# Reviewing a minibinder interface on endoribonuclease YbeY

A helix of the target, endoribonuclease YbeY, presents a phenylalanine that two helices of an 88-residue minibinder close around in the starting model. All structures and binding effects described here come from computation, and none has been measured.

Target sequence: MRSNYKINIFLENKKWLNKKIFNSKKIMEYYFKSLATMAIKECLLKPKFKKFRNVKININLILSDDNFLKKLNTNFLNKKKSTNVLSFPNENFFKKKENFLGEIYLSYELCKKEAKKFKMNEKQRSGHLIIHGILHLFGFNHETKKDEKKMIAVESKILNFLGINYY

Starting binder: SLLLRLGRRINALLWQGVTGEVGDDEAERRAREIFSQVPPEKAEFMAEFSEPLVRRFYATASSSAQKRRARRLLAVVLEELRKARARR

Predicted starting complex, target first:
């Protein structure tokens, strides 16, 4: 079955082409596209999103760095600190049936730092951040305990499917 | 924040061409208006954010009309970037 999901990957920092983690650009892109596709499919299983199951969905995944995400965080969100992932949803996807869901920016340096901190590899950490970013594009958040539980449940299901454990 | 709202408006101009609600000339005029609302000290950031945004839309566009919209808006963004850098 042909996918209605297009994951456009933009390499804005070459450090993501670390051969210790991914043997090639193609292997990296396949991994990220597969994870994003799984996250999109899991979100679409929710009754709230039933009418989007046959809609073409485009997202942009920007493989970026700490310097640029800091600029985004500072200028758009008034936070003067590093962040690992930022999601910018396209509000018109749900309102006007546009086929662009939004953009996700990943920080290479923060992904690497957090993988070390949580005693996992960078492939696992980047995978989790992509899943997290996708859920944000679908409007999941963690502002209340109830919302957090819903988001964690979806994330955990996808991570368990992939054999990624957080202890 | 003001900048985040202005960035969302630039993105909307790209997609409004898909729906046919706003013509290319009007989209250019609105883009220039959006940039005029950006504080001078944030102009370079706004142009630096907007340029790759427009280029990504161009790269993924499925129609000649979408590509034309992106080219028209890119010209505005590049001029604003040039102006912002000249002030430094």
């Amino acid at each position: 079955m042909r996918s209605n999901y297009k994951i456009n990957i933009f390499l804005e920092n070459k450090k993501w082409l670390n051969k210790k983690i991914f043997n090639s650009k193609k292997i990296m892109e396949y991994y990220f596209k597969s994870l994003a596709t799984m996250a999109i499919k899991e979100c679409l299983l929710k009754p709230k999103f039933k009418k989007f199951r046959n809609v073409k969905i485009n997202i942009n995944l920007i493989l970026s760095d700490d310097n640029f995400l800091k600029k985004l965080n500072t200028n758009f969100l008034n936070k003067k600190k590093s962040t690992n992932v930022l999601s910018f949803p396209n509000e018109n996807f749900f309102k006007k049936k546009e086929n662009f869901l939004g953009e996700i920016y990943l920080s290479y340096e923060l992904c690497k730092k957090e993988a070390k901190k949580f005693k996992m590899n960078e492939k696992q950490r980047s995978g989790h951040l992509i899943i997290h970013g996708i859920l944000h594009l679908f409007g999941f958040n963690h502002e209340t305990k109830k919302d957090e539980k819903k988001m964690i449940a979806v994330e955990s299901k996808i991570l368990n499917f992939l054999g990624i454990n957080y202890y | 924040s003001l900048l985040l709202r202005l960035g969302r408006r630039i993105n909307a101009l790209l997609w409004q061409g898909v729906t046919g609600e706003v013509g290319d000339d009007e989209a250019e005029r609105r883009a220039r208006e959006i940039f005029s609302q950006v504080p001078p000290e944030k102009a370079e950031f706004m142009a630096e954010f907007s340029e790759p945004l427009v280029r990504r839309f161009y790269a993924t566009a499925s129609s000649s009309a979408q590509k034309r919209r992106a080219r028209r808006l890119l010209a505005v963004v590049l001029e604003e970037l040039r102006k912002a850098r000249a002030r430094r």

That phenylalanine is target Phe76, surrounded by binder Leu3 and Leu4 from helix 1 and Phe45 and Phe49 from helix 3. Each round makes two swaps in the baseline, the best binder so far, and is judged against it.

## Helix 1 and the aromatic patch

Round 1 makes Asn11Gln and Gln16Glu, and predicted affinity is higher. Binder Asn11 only grazes target Asn90, while the longer glutamine rests against target Phe88, Asn90 and Phe100. Position 16, previously unpartnered, gains a hydrogen bond to target Asn92 and a salt bridge to Lys96. Either swap may be responsible, and both enter the baseline.

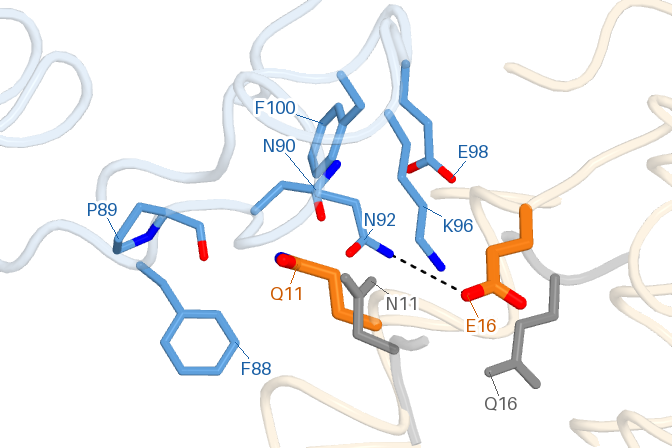
Asn11Gln and Gln16Glu near target Phe88, Asn90, Lys96 and Phe100, with old side chains gray, new ones orange and target residues blue. The close-ups each come from a single predicted structure, whose polar contacts are dashed; a bond that most other predictions lack is treated as absent in the text.

In round 2, Leu3Met with Phe49Gln is predicted to bind far worse. The baseline's Leu3 lies against target Asn75 and Phe76, and its Phe49 against target Leu72, Phe76 and Phe88. The variant cannot be placed reliably, but a polar amide probably suits this greasy patch poorly.

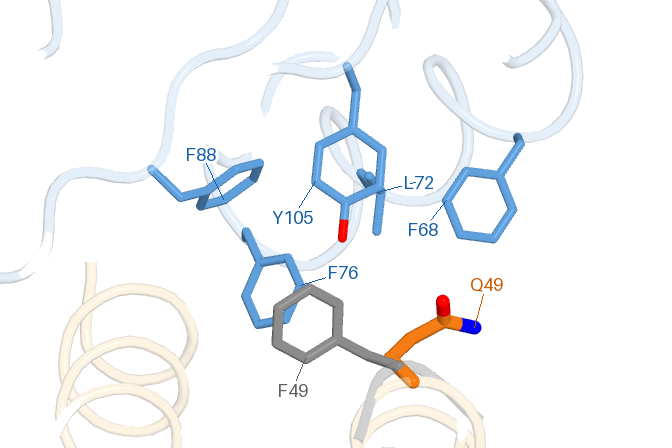
Phe49Gln beside target Leu72, Phe76 and Phe88.

Round 3 pairs Arg8Met with Phe49Leu and is expected to reduce affinity sharply. Leucine keeps target Leu72 and Phe76, and methionine keeps target Pro89, but binder positions 8, 11 and 49 all lose target Phe88. This suggests that reach matters as well as hydrophobicity.

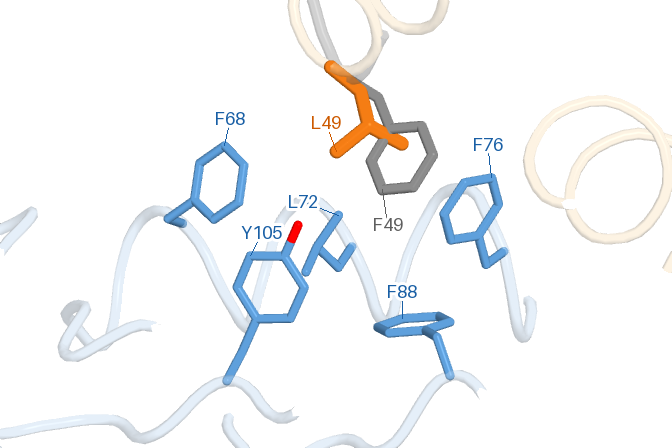
Phe49Leu among target Leu72, Phe76 and Phe88.

## The target's loops and strands

Gln11Arg and Ala12Arg, in round 4, give lower predicted affinity. Arg12 goes well beyond alanine's light touch, hydrogen bonding to target Asn90 and pairing with Glu98. However, Arg11 gives up glutamine's packing, and binder Glu16 loses its salt bridge to target Lys96. The new polar contacts apparently cannot compensate.

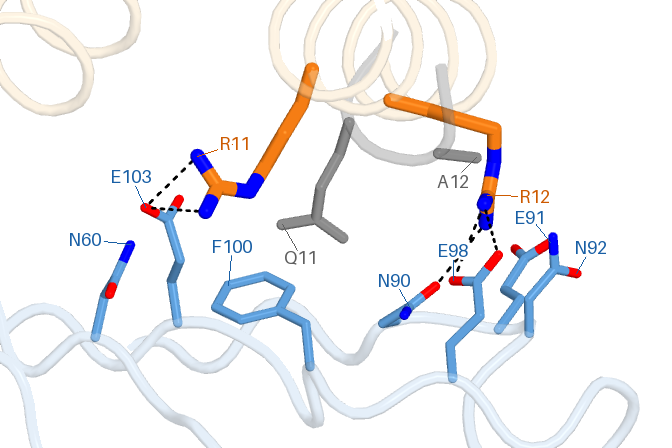
Gln11Arg and Ala12Arg near target Asn90, Asn92, Glu98 and Phe100.

Round 5 brings Lys42Gln and Arg56Ser to helix 3, and predicted affinity is much lower. Binder Arg56 lies across target Phe10 and Ile62, forms salt bridges with Glu12 and Glu103, and hydrogen bonds to Tyr105. Serine retains only Phe10 and adds a hydrogen bond to target Asn60. Gln42 also loses lysine's hydrogen bond to target Asn75, so the cost may be shared.

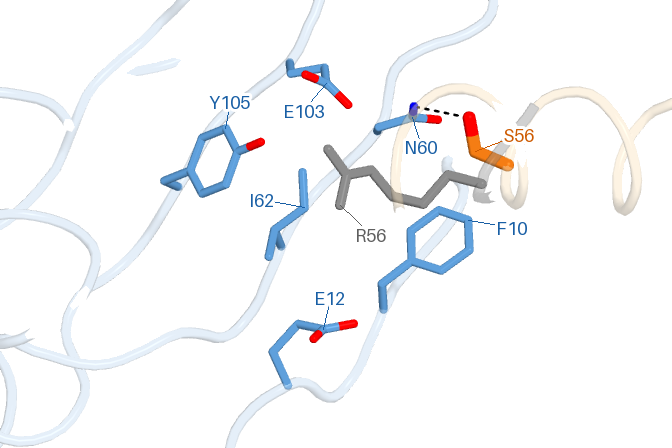
Arg56Ser facing target Phe10, Glu12, Asn60 and Glu103.

With Gln11Tyr and Trp15Asn, the round 6 design is predicted to bind worse. Tyrosine keeps target Phe88 and Phe100 and trades Asn90 for a hydrogen bond to Glu103. The small Asn15 merely brushes target Phe100, where tryptophan packs steadily. That lost aromatic surface is a plausible cause, although binder Glu16 also loses its bond to target Asn92.

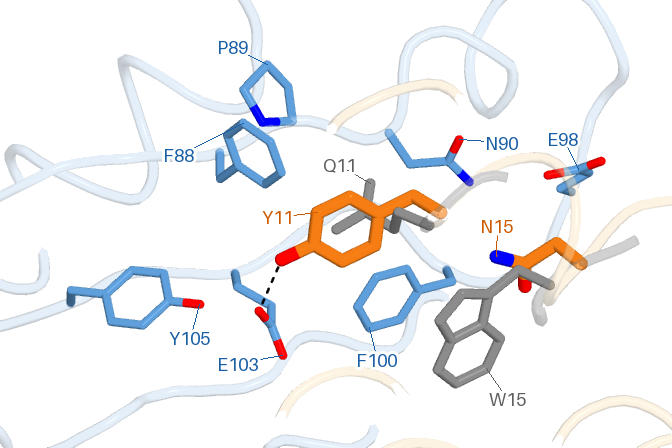
Gln11Tyr and Trp15Asn beside target Phe88, Phe100 and Glu103.

Round 7 introduces Ile10Met and Pro52Gly, which together are expected to enhance affinity. The contacts do not explain why: Pro52 scarcely reaches target Glu12, and neither Ile10 nor the new residues have a steady partner. Removing a proline may relieve strain in helix 3, or methionine may improve internal packing. Both swaps carry forward.

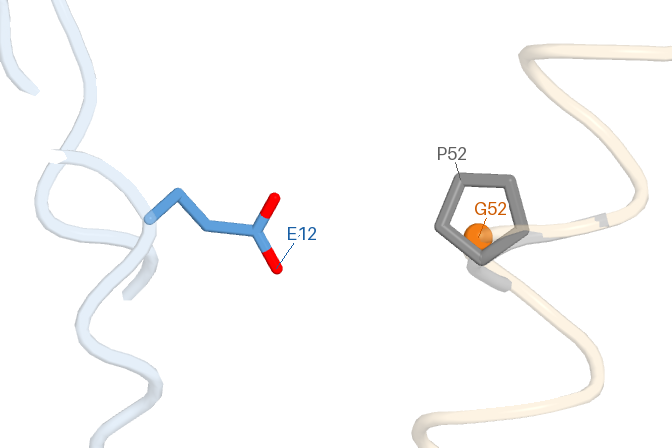
Pro52Gly near target Glu12.

## The acidic pair and the target helix

In round 8, Leu4Phe and Arg56Glu make predicted affinity far lower. The model finds no dependable binding arrangement. Glutamate would put negative charge where arginine pairs with target Glu103, making repulsion a likely factor. The bulkier Phe4 could also disturb leucine's site against target Phe76 and Phe88.

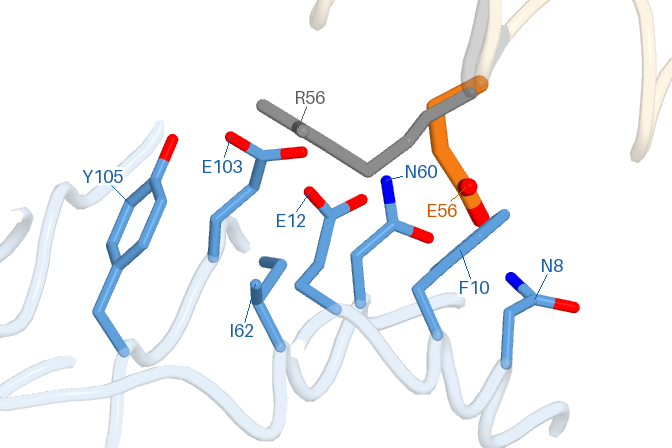
Arg56Glu overlaid on the earlier design's pose, near target Glu12, Glu103 and Tyr105.

Round 9 combines Phe45Asp and Arg56Gln, and the result is predicted to bind much worse. Binder Phe45 spans target Lys71, Leu72, Asn75 and Phe76, whereas aspartate holds only Asn75. Glutamine preserves packing against target Phe10 and Ile62 but loses the bonds to Glu103 and Tyr105. Lost hydrophobic cover and lost charge pairing may both contribute.

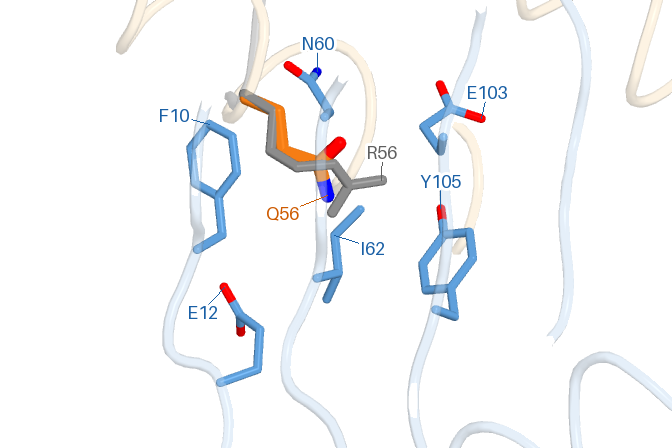
Arg56Gln with target Phe10, Ile62, Glu103 and Tyr105.

## The ends of helix 1 and the Phe76 cluster

Predicted affinity is higher with Ser1Arg and Glu16Arg in round 10. In this baseline, Glu16 only skims target Asn92, Lys96 and Glu98. Arginine forms a salt bridge with Glu98 despite the nearby positive Lys96, and binder Phe57 gains contact with target Phe100. Arg1 loses serine's hydrogen bond to the target Phe76 backbone, so position 16 seems the likelier contributor. Both swaps join the baseline.

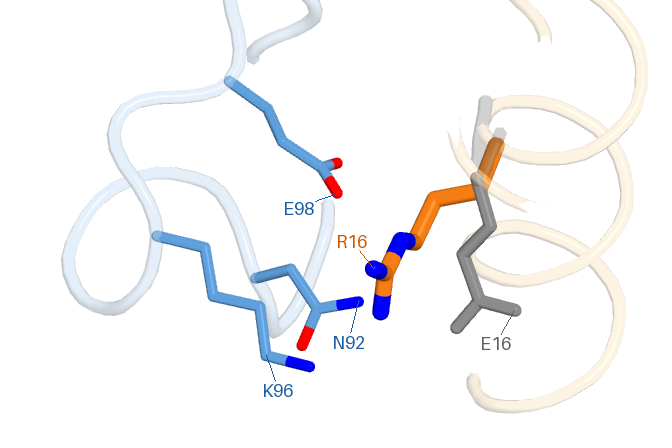
Glu16Arg beside target Asn92, Lys96 and Glu98.

Round 11, Leu4Phe with Phe45Tyr, is expected to reduce affinity. Phe4 keeps target Phe88 and gains a backbone hydrogen bond with Phe76, but its packing shifts from Phe76 to Leu77. Tyr45 retains target Lys71 and Asn75 while losing Leu72 and Phe76. Both larger side chains appear to fit the hydrophobic cluster less well.

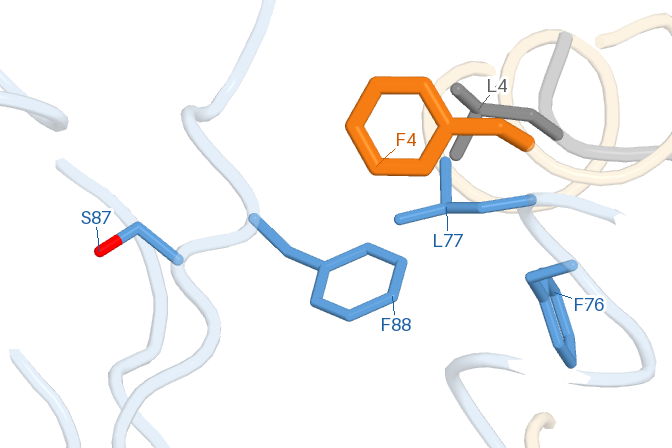
Leu4Phe near target Phe76, Leu77 and Phe88.

Phe45Leu and Phe49His follow in round 12, and predicted affinity is lower. Both positions lose target Leu72. Histidine also gives up target Phe88 while gaining a hydrogen bond to Tyr105, and binder Leu4 slips off target Phe76. The added polar bond seems a poor exchange for that nonpolar packing.

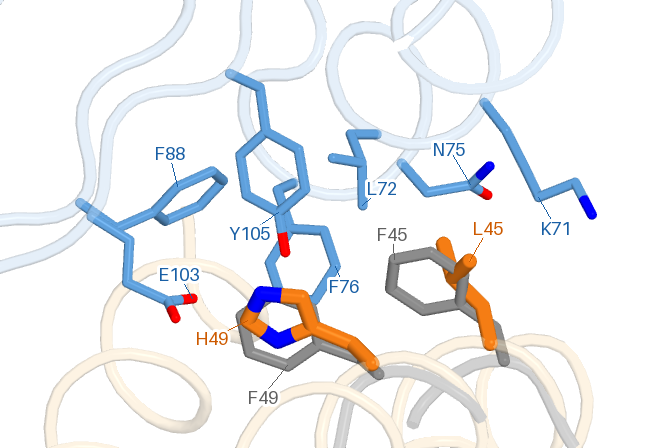
Phe45Leu and Phe49His among target Leu72, Phe76, Phe88 and Tyr105.

## Helix 3 and the rim of the site

Round 13 makes Trp15Leu and Arg56Trp, a pair predicted to bind far worse. No trustworthy pose emerges, so the new contacts are unknown. Tryptophan cannot reproduce arginine's salt bridges to target Glu12 and Glu103, and leucine offers target Phe100 less surface than binder Trp15 does. Either loss could matter.

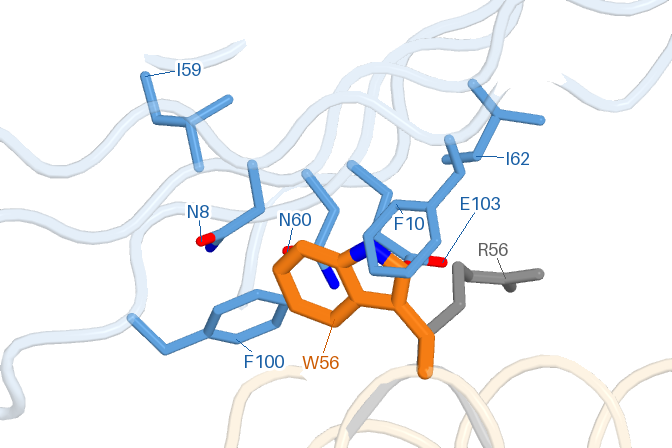
Arg56Trp overlaid on the earlier design's pose, near target Phe10, Ile62 and Glu103.

In round 14, Arg1Lys and Met46Ser leave predicted affinity essentially unchanged. Position 1 exchanges a glancing contact with target Asn78 for one with Phe76, and position 46 loses its own faint touch on Phe76. Such marginal contacts probably contribute little, and the baseline stands.

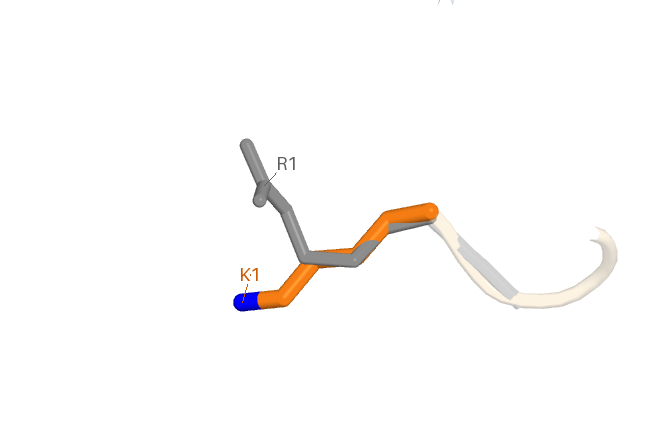
Arg1Lys, with no target residue close enough to draw.

The round 15 swaps, Phe45Val and Leu53Tyr, are expected to reduce affinity. Tyrosine settles against target Glu103, which leucine hardly reaches. The short valine loses target Leu72 and Phe76, however, and binder Leu4 again leaves Phe76. Thinner cover over that patch is the likely cost.

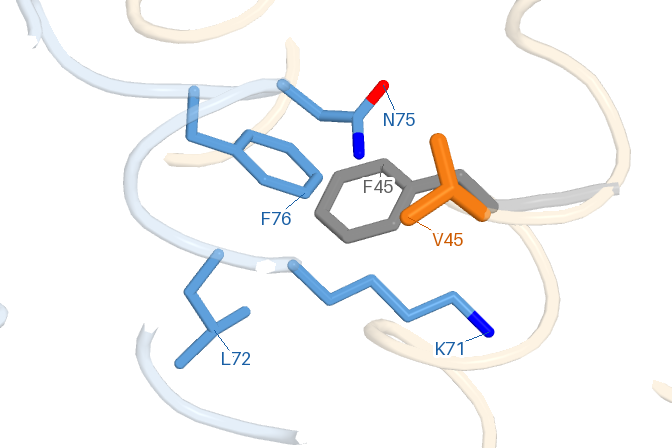
Phe45Val facing target Lys71, Leu72, Asn75 and Phe76.

Round 16 tries Leu14Phe and Arg16Gln, and predicted affinity is lower. Position 14 has no lasting target contact in either form. Neutral Gln16 loses the salt bridge to target Glu98, while binder Gln11, Ala12 and Phe57 each lose a loop contact. This supports a role for Arg16, though an indirect effect of Phe14 remains possible.

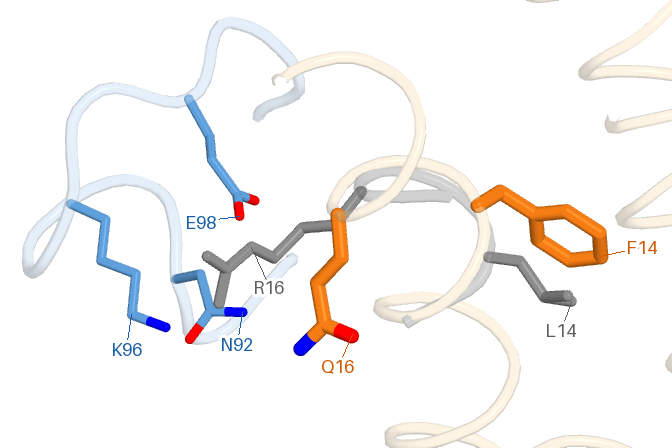
Arg16Gln and Leu14Phe with target Asn92, Lys96 and Glu98.

## The whole interface

The best design is the one from round 10, which is predicted to bind far better than the start. It carries Ser1Arg, Ile10Met, Asn11Gln, Gln16Arg and Pro52Gly, and its interface is modelled with confidence.

Final binder: RLLLRLGRRMQALLWRGVTGEVGDDEAERRAREIFSQVPPEKAEFMAEFSEGLVRRFYATASSSAQKRRARRLLAVVLEELRKARARR

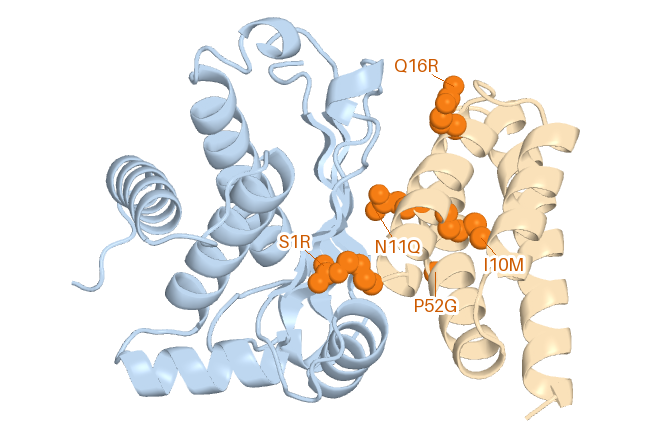
The final complex, with the target pale blue, the binder pale orange and side chains that differ from the start as orange spheres.

Because every swap comes paired with another, preferences at single positions are inferences. The predictions favor hydrophobic cover over target Leu72, Phe76 and Phe88, supplied by binder leucines at 3 and 4 and phenylalanines at 45 and 49. They also favor binder Arg56, whose long chain packs across the strands while its charged tip meets target Glu12 and Glu103. Along the target's loops, they favor binder Gln11 for packing and backbone hydrogen bonds, Trp15 against target Phe100, and Arg16 opposite target Glu98. Binder Met10 and Gly52 are worth keeping together, despite making no steady target contact.

The predictions argue against smaller or more polar residues at binder positions 45 and 49, extra bulk at 4 and 11, a smaller side chain at 15, and loss of the positive charge at 56. In these models, a new hydrogen bond does not make up for giving away packing on the target's phenylalanines.